Q: The target is an integrase from Spirochaetota: MSAIETMLQNEYKRLYHRVTLLKEECFQRPKGSLAVKKRGNGSYMYLVKRENGKVVTEYIGKSGAWKAKGVEAKILERRRYEAELKEAEGQIMKLRKMMKASGVFFIEPSR

The starting minibinder is: MSPISRENRELFEELKRKLERVKETTDKEEAVRIYGEALAIASKLEVDLMKLLRSGELESPEEAEEVRRMQREVHKLMMEALEKIMQ

A: Every structure and change in binding here is a computed prediction, not a measurement.

Q: The binder's Ala42 grazes target Arg14, and its Glu46 grazes target Arg14 and Arg18. What do p.Ala42Gln and p.Glu46Trp do?

A: They bring a large predicted loss. No reliable pose emerges, so contacts cannot explain it, though crowding beside the arginines is possible.

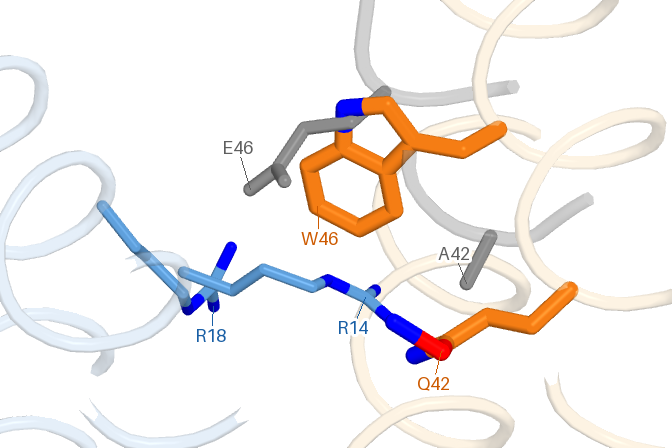
The edits p.Ala42Gln and p.Glu46Trp beside target Arg14 and Arg18, with old side chains gray, new ones orange and target residues blue. In every panel, a dashed line is a polar contact in that particular model; some don't hold up in repeat predictions, and the text doesn't count them.

Q: What about p.Leu53Lys with p.Arg68Gln? Binder Leu53 brushes target Tyr81, while binder Arg68 rests on that ring, near the target's similarly charged Arg80.

A: Predicted binding is about level, so the baseline stays. Lys53 packs against target Tyr81 and pairs with Glu84, while Gln68 hydrogen-bonds to target Glu84 and the Arg80 backbone. Binder Arg72 switches its salt bridge from target Glu84 to Glu87, suggesting a reshuffle with little net benefit.

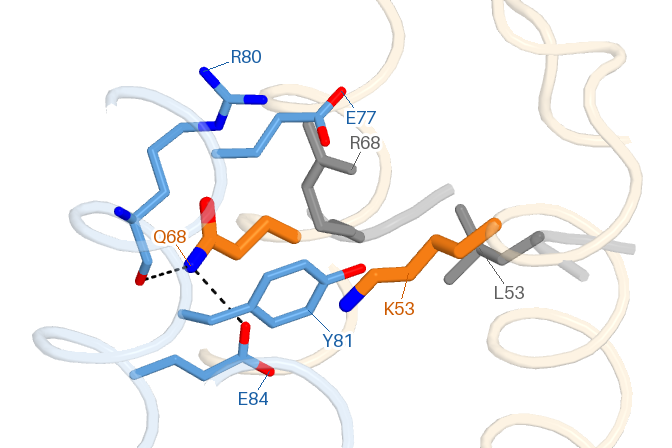
The edits p.Leu53Lys and p.Arg68Gln with target Glu77, Arg80, Tyr81 and Glu84.

Q: How do p.Glu46Lys, p.Arg72Met and p.Glu83Met fare? Binder Glu46 skims the target arginines, Arg72 forms a salt bridge with target Glu84, and Glu83 pairs with target Lys94 while touching Met98.

A: The predicted loss is large, with no dependable pose. Removing salt bridges and placing a positive charge near arginines could both hurt, but their effects cannot be separated.

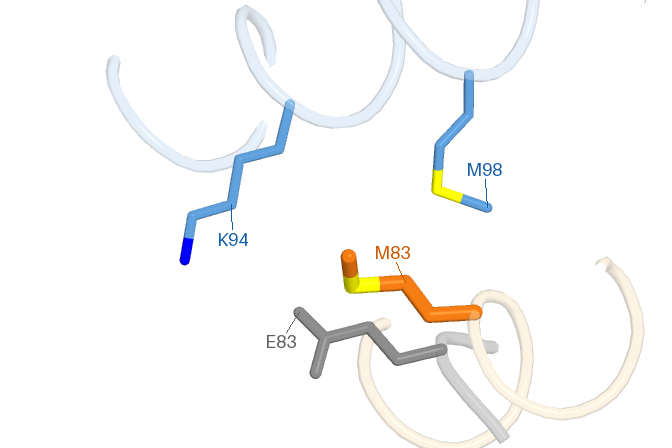
The edit p.Glu83Met beside target Lys94 and Met98.

Q: And if those same glutamates change through p.Glu46Phe and p.Glu83Gln?

A: The prediction hardly moves. Phe46 lies against target Arg18 and Leu21, and Gln83 keeps target Met98 but gives up Lys94. Apparently that salt bridge is dispensable, and binder position 46 can hold a ring.

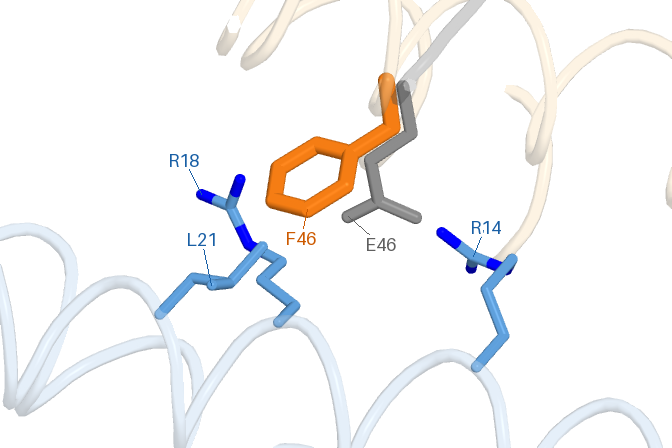
The edit p.Glu46Phe with target Arg14, Arg18 and Leu21.

Q: Binder Tyr35 sits on target Met7 and hydrogen-bonds to Glu11, while binder Gln71 just reaches target Arg18. What comes of p.Tyr35Phe with p.Gln71Ser?

A: A predicted gain, and both enter the baseline. Phe35, lacking the hydroxyl, packs against target Met7 and Glu11, and Ser71 hydrogen-bonds to target Arg18. The ring alone seems sufficient, and the shorter serine may meet the arginine better, though neither edit is isolated.

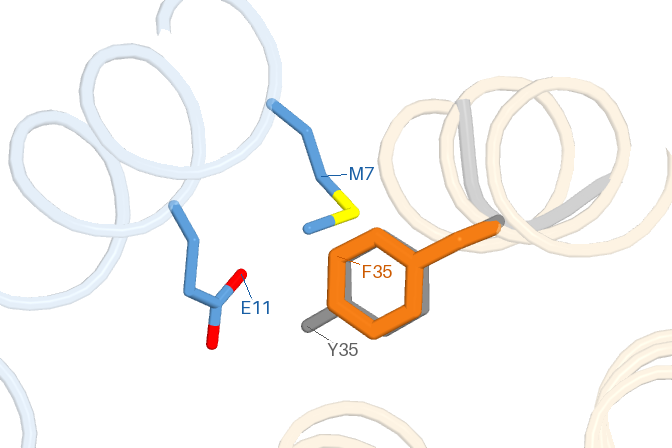
The edit p.Tyr35Phe beside target Met7 and Glu11.

Q: What about p.Arg54Phe and p.Met78Gln? Binder Arg54 forms salt bridges with target Glu24 and Glu25, and binder Met78 leans on target Arg14.

A: This variant shows a large predicted loss and has no trustworthy pose. Phenylalanine cannot balance that acidic patch, a plausible cause, although the glutamine may contribute.

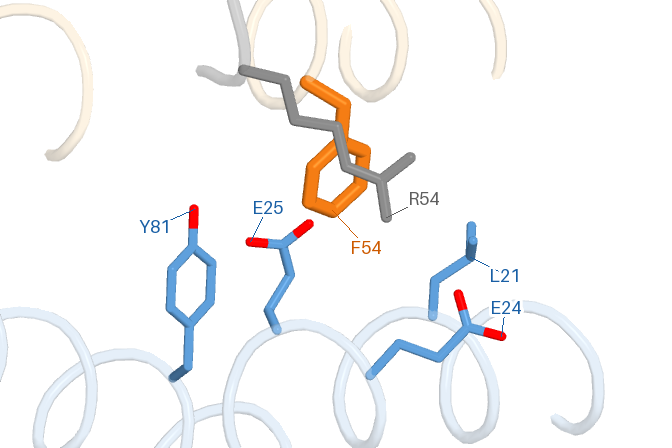
The edit p.Arg54Phe with target Leu21, Glu24, Glu25 and Tyr81.

Q: Binder Ala42 now rests on target Arg14, His75 on target Arg18, and Glu83 contacts target Lys94 and Met98. What follows from p.Ala42Leu, p.His75Phe and p.Glu83His?

A: A large loss is predicted. The pose shifts: Leu42 still meets target Arg14, but Phe75 lies against target Gln91 and Lys94, and His83 only grazes target Met98. Binder Phe35 leaves target Met7. Added bulk near the arginines may displace the helices.

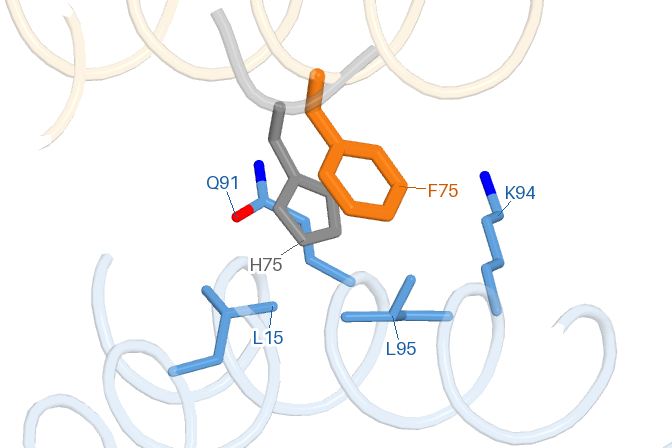
The edit p.His75Phe with target Leu15, Gln91, Lys94 and Leu95, the old binder overlaid on the new pose.

Q: How about p.Glu65Asp with p.His75Asn? Binder Glu65 brushes target Arg80, and binder His75 lies on target Arg18.

A: The pair gives a predicted gain and joins the baseline. Asp65 forms a salt bridge with target Arg80, while Asn75 hydrogen-bonds to target Arg14 and stays against Arg18. Short side chains bearing oxygen probably suit these arginines, though either edit could be responsible.

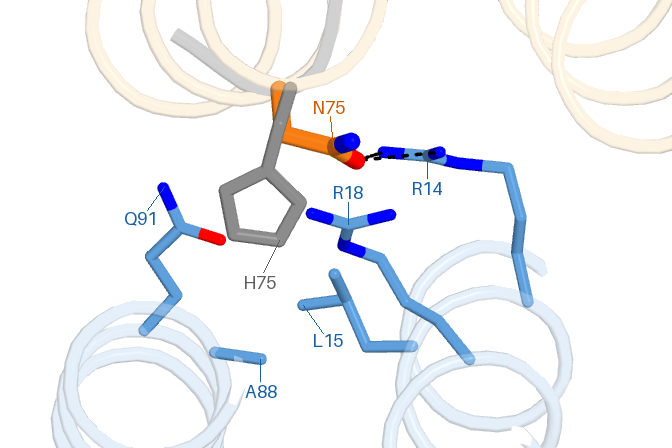
The edit p.His75Asn with target Arg14, Leu15, Arg18, Ala88 and Gln91.

Q: Binder Ser43 skims target Arg14, and binder Pro61 has no lasting contact. What do p.Ser43Thr and p.Pro61Glu change?

A: Little in predicted binding, and neither is kept. Thr43 remains marginal. Glu61 pairs with target Arg80 but also approaches target Glu77, so repulsion may offset the attraction.

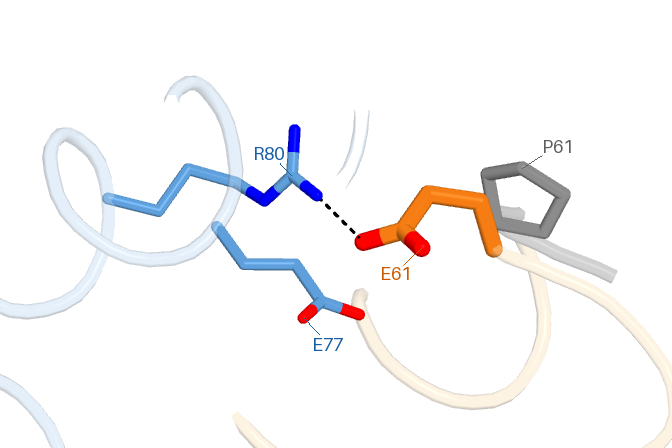
The edit p.Pro61Glu beside target Glu77 and Arg80.

Q: And p.Ala42Thr with p.Met78Leu? Binder Ala42 sits against target Arg14, while binder Met78 now only brushes target Glu11 and Arg14.

A: The predicted result is neutral. Both replacements keep those contacts, although some neighboring packing disappears. Threonine may be compact enough for binder position 42, where glutamine and leucine accompany large predicted losses.

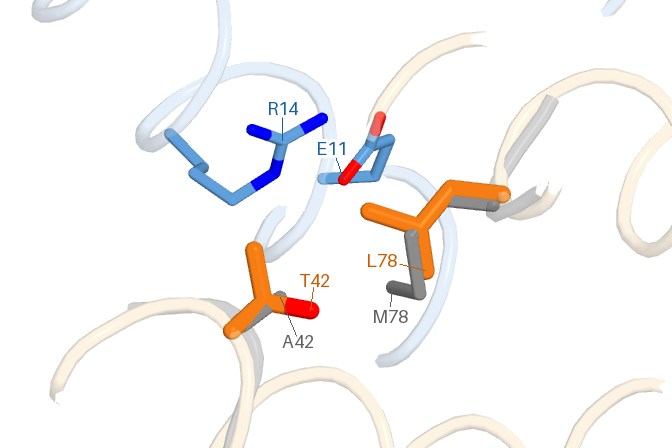
The edits p.Ala42Thr and p.Met78Leu with target Glu11 and Arg14.

Q: Binder Leu39 covers target Asn10, Glu11 and Arg14, and binder Glu46 now forms a salt bridge with that arginine. What about p.Leu39Asp and p.Glu46Gln?

A: They are predicted to roughly match the baseline. Asp39 keeps target Asn10 but puts a negative charge near Glu11. Gln46 hydrogen-bonds to target Arg14 and His17 and lies against Arg18, which may compensate.

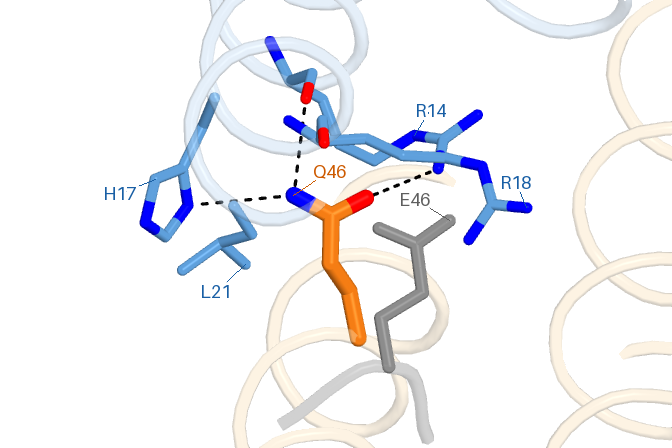
The edit p.Glu46Gln with target Arg14, His17, Arg18 and Leu21.

Q: What happens with p.Thr26Ser, p.Pro61Glu and p.Arg68His? Binder Thr26, in a loop, and Pro61 lack stable contacts. Binder Arg68 now pairs with target Glu77 and Glu84 but presses against the positive Arg80.

A: There is a predicted gain, and all three pass into the baseline. Ser26 stays unengaged. His68 hydrogen-bonds to target Glu77 and Glu84 and nestles against Arg80 and Tyr81. Glu61 touches target Leu76 and holds Arg80 through a salt bridge and a backbone hydrogen bond. Histidine may relieve repulsion while keeping polar contacts. Since earlier variants with Glu61 or an uncharged Gln68 on the binder are neutral, the ring or the combination may matter.

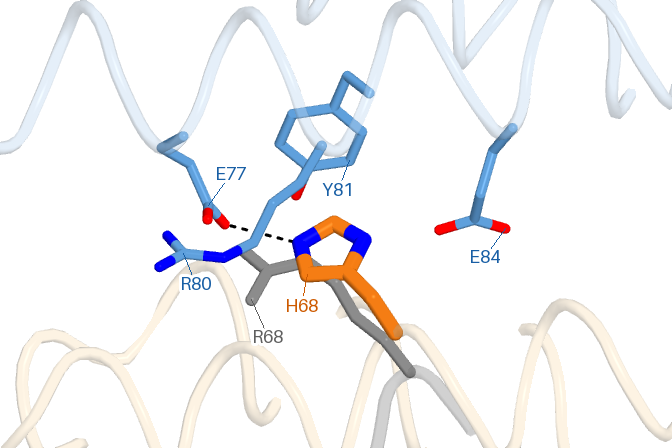
The edit p.Arg68His among target Glu77, Arg80, Tyr81 and Glu84.

Q: Binder Arg72 lies on target Glu84 and pairs with Glu87. Binder Leu82 contacts target Met7 and Met98, and binder Met86 contacts target Ile4, Leu8 and Met98. How do p.Arg72Lys, p.Leu82Lys and p.Met86Leu do?

A: They produce a large predicted loss. Lys72 scarcely reaches target Glu87, and Lys82 leaves the methionines to pair with target Glu11, close to the positive Arg14. Leu86 keeps its partners, so the lysines are likelier causes, one losing a salt bridge and the other vacating a hydrophobic patch.

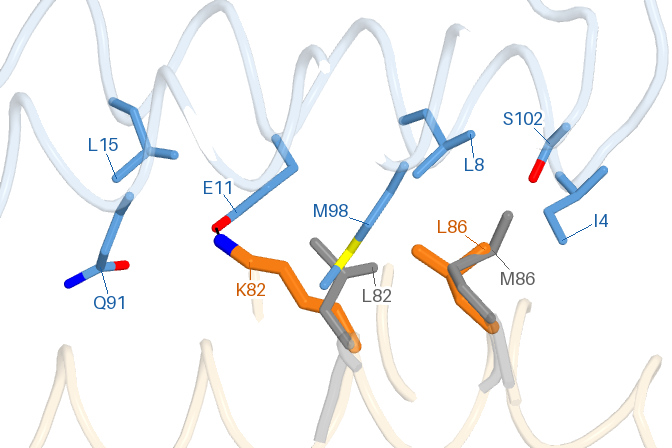
The edits p.Leu82Lys and p.Met86Leu with target residues including Ile4, Leu8, Glu11 and Met98.

Q: With binder Met78 grazing target Glu11 and Arg14, and binder Met86 on that hydrophobic patch, what do p.Met78Ser and p.Met86Ile do?

A: Predicted binding is essentially unchanged. Ser78 brushes target Arg14, and Ile86 keeps target Leu8 and Met98 but not Ile4. The first position appears peripheral, and the second seems to accept several hydrophobic shapes.

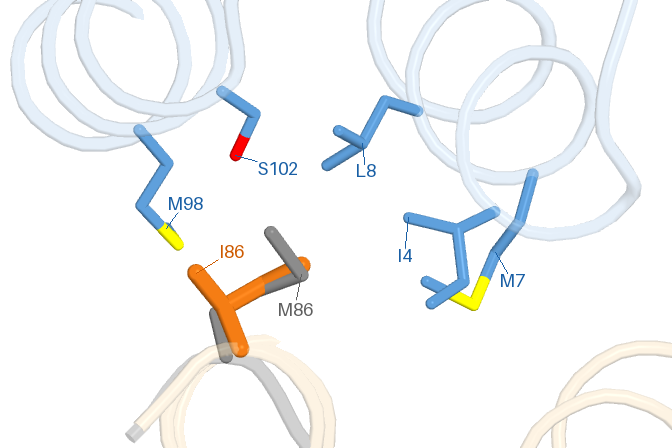
The edit p.Met86Ile with target Ile4, Met7, Leu8, Met98 and Ser102.

Q: What about p.Leu39Phe, p.Ala64Phe and p.Met79Leu? Binder Leu39 touches target Asn10, Glu11 and Arg14, Ala64 touches target Arg80, and Met79 touches target Gln91 and Lys94.

A: No clear gain or loss is predicted. All keep their partners, and Phe64 adds target Glu77. Extra hydrophobic bulk probably earns little against such polar surfaces.

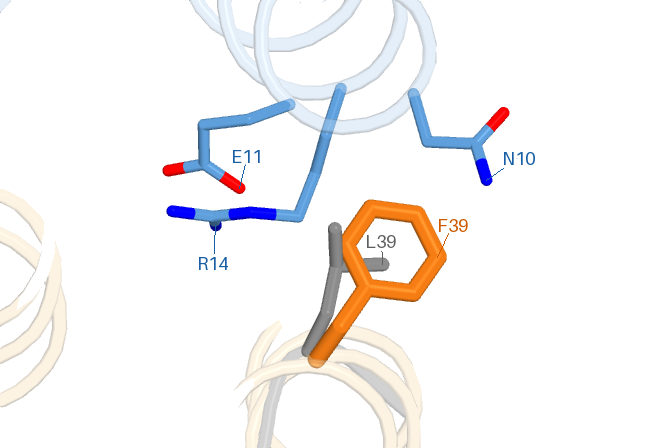
The edit p.Leu39Phe beside target Asn10, Glu11 and Arg14.

Q: Binder Val32 rests on target Ala3 and Met7, while binder Glu61 engages target Leu76 and Arg80. How do p.Val32Leu and p.Glu61Gln compare?

A: They come out about even in the prediction. Leu32 also reaches target Ile4. Gln61 replaces the salt bridge to target Arg80 with a hydrogen bond and keeps the other contacts, so charge there may be optional.

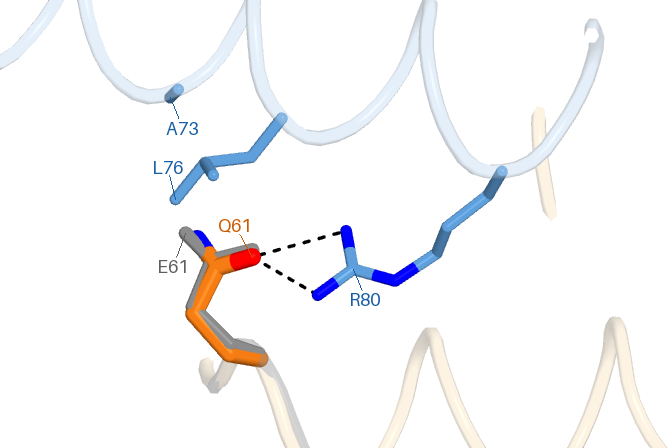
The edit p.Glu61Gln with target Ala73, Leu76 and Arg80.

Q: And p.Leu39Ser with p.Asp65Glu, given binder Leu39's packing on target Asn10, Glu11 and Arg14, and binder Asp65's salt bridge to target Arg80?

A: Predicted binding holds steady. Ser39 merely skims target Glu11 and Arg14, and Glu65 touches target Arg80 without the bridge. The thinner contacts do not explain the tie, but it hints that the binder's Asn75 matters more than Asp65 in their shared predicted gain.

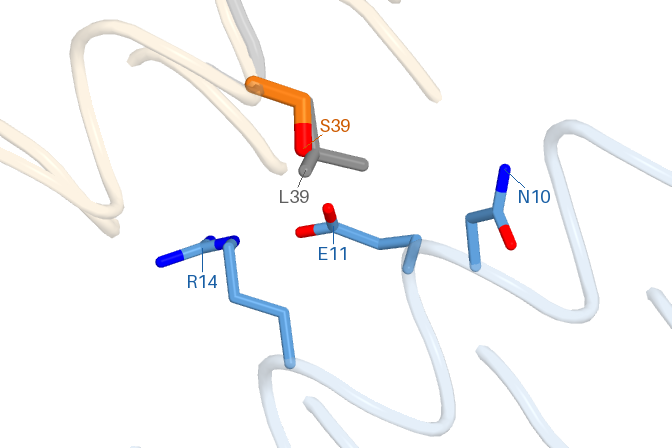
The edit p.Leu39Ser beside target Asn10, Glu11 and Arg14.

Q: What of p.Val32Leu with p.Met79Ile? Binder Val32 meets target Ala3 and Met7, and binder Met79 meets target Gln91 and Lys94.

A: The prediction is flat, leaving the baseline in place. Leu32 again adds target Ile4, and Ile79 keeps the methionine's partners. Similar hydrophobic side chains seem interchangeable here.

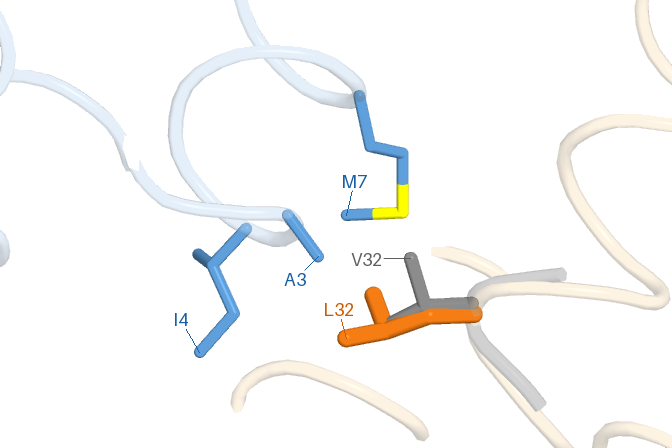
The edit p.Val32Leu with target Ala3, Ile4 and Met7.

Q: Which design is best overall?

A: The baseline carrying p.Thr26Ser, p.Tyr35Phe, p.Pro61Glu, p.Glu65Asp, p.Arg68His, p.Gln71Ser and p.His75Asn, with a large predicted gain over the start and a confidently modelled interface. Its sequence is: MSPISRENRELFEELKRKLERVKETSDKEEAVRIFGEALAIASKLEVDLMKLLRSGELESEEEADEVHRMSREVNKLMMEALEKIMQ

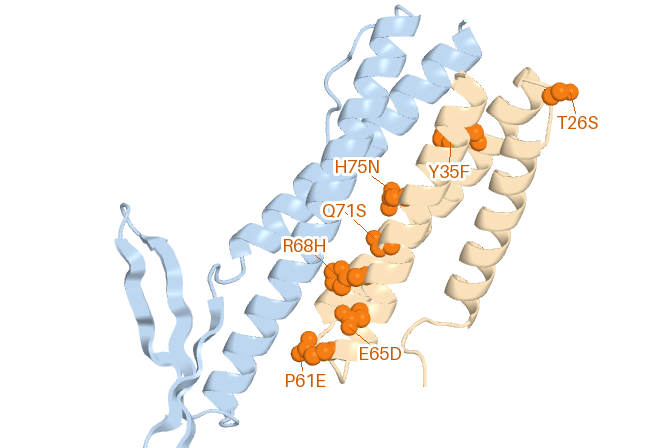
The final complex, target pale blue and binder pale orange, with side chains that differ from the start as orange spheres.

Q: What does this target want from a binder?

A: The predictions favor hydrophobic side chains at binder positions 32, 35, 82, 85 and 86, covering the target patch of Ala3, Ile4, Met7, Leu8 and Met98. Near target Arg14 and Arg18, they favor a small residue at binder position 42 and short hydrogen-bonding ones at 71 and 75. Around target Arg80, they favor histidine at binder position 68, with acidic or amide groups at 61 and an acid at 65. Binder Arg54 and Arg72 supply positive partners for target Glu25 and Glu87. Binder positions 39, 78 and 79 tolerate several side chains.

The predictions argue against a lysine at binder position 82, added bulk at 42 or 75, and replacing either of those binder arginines. Each warning is an inference, since every variant behind it carries other edits too.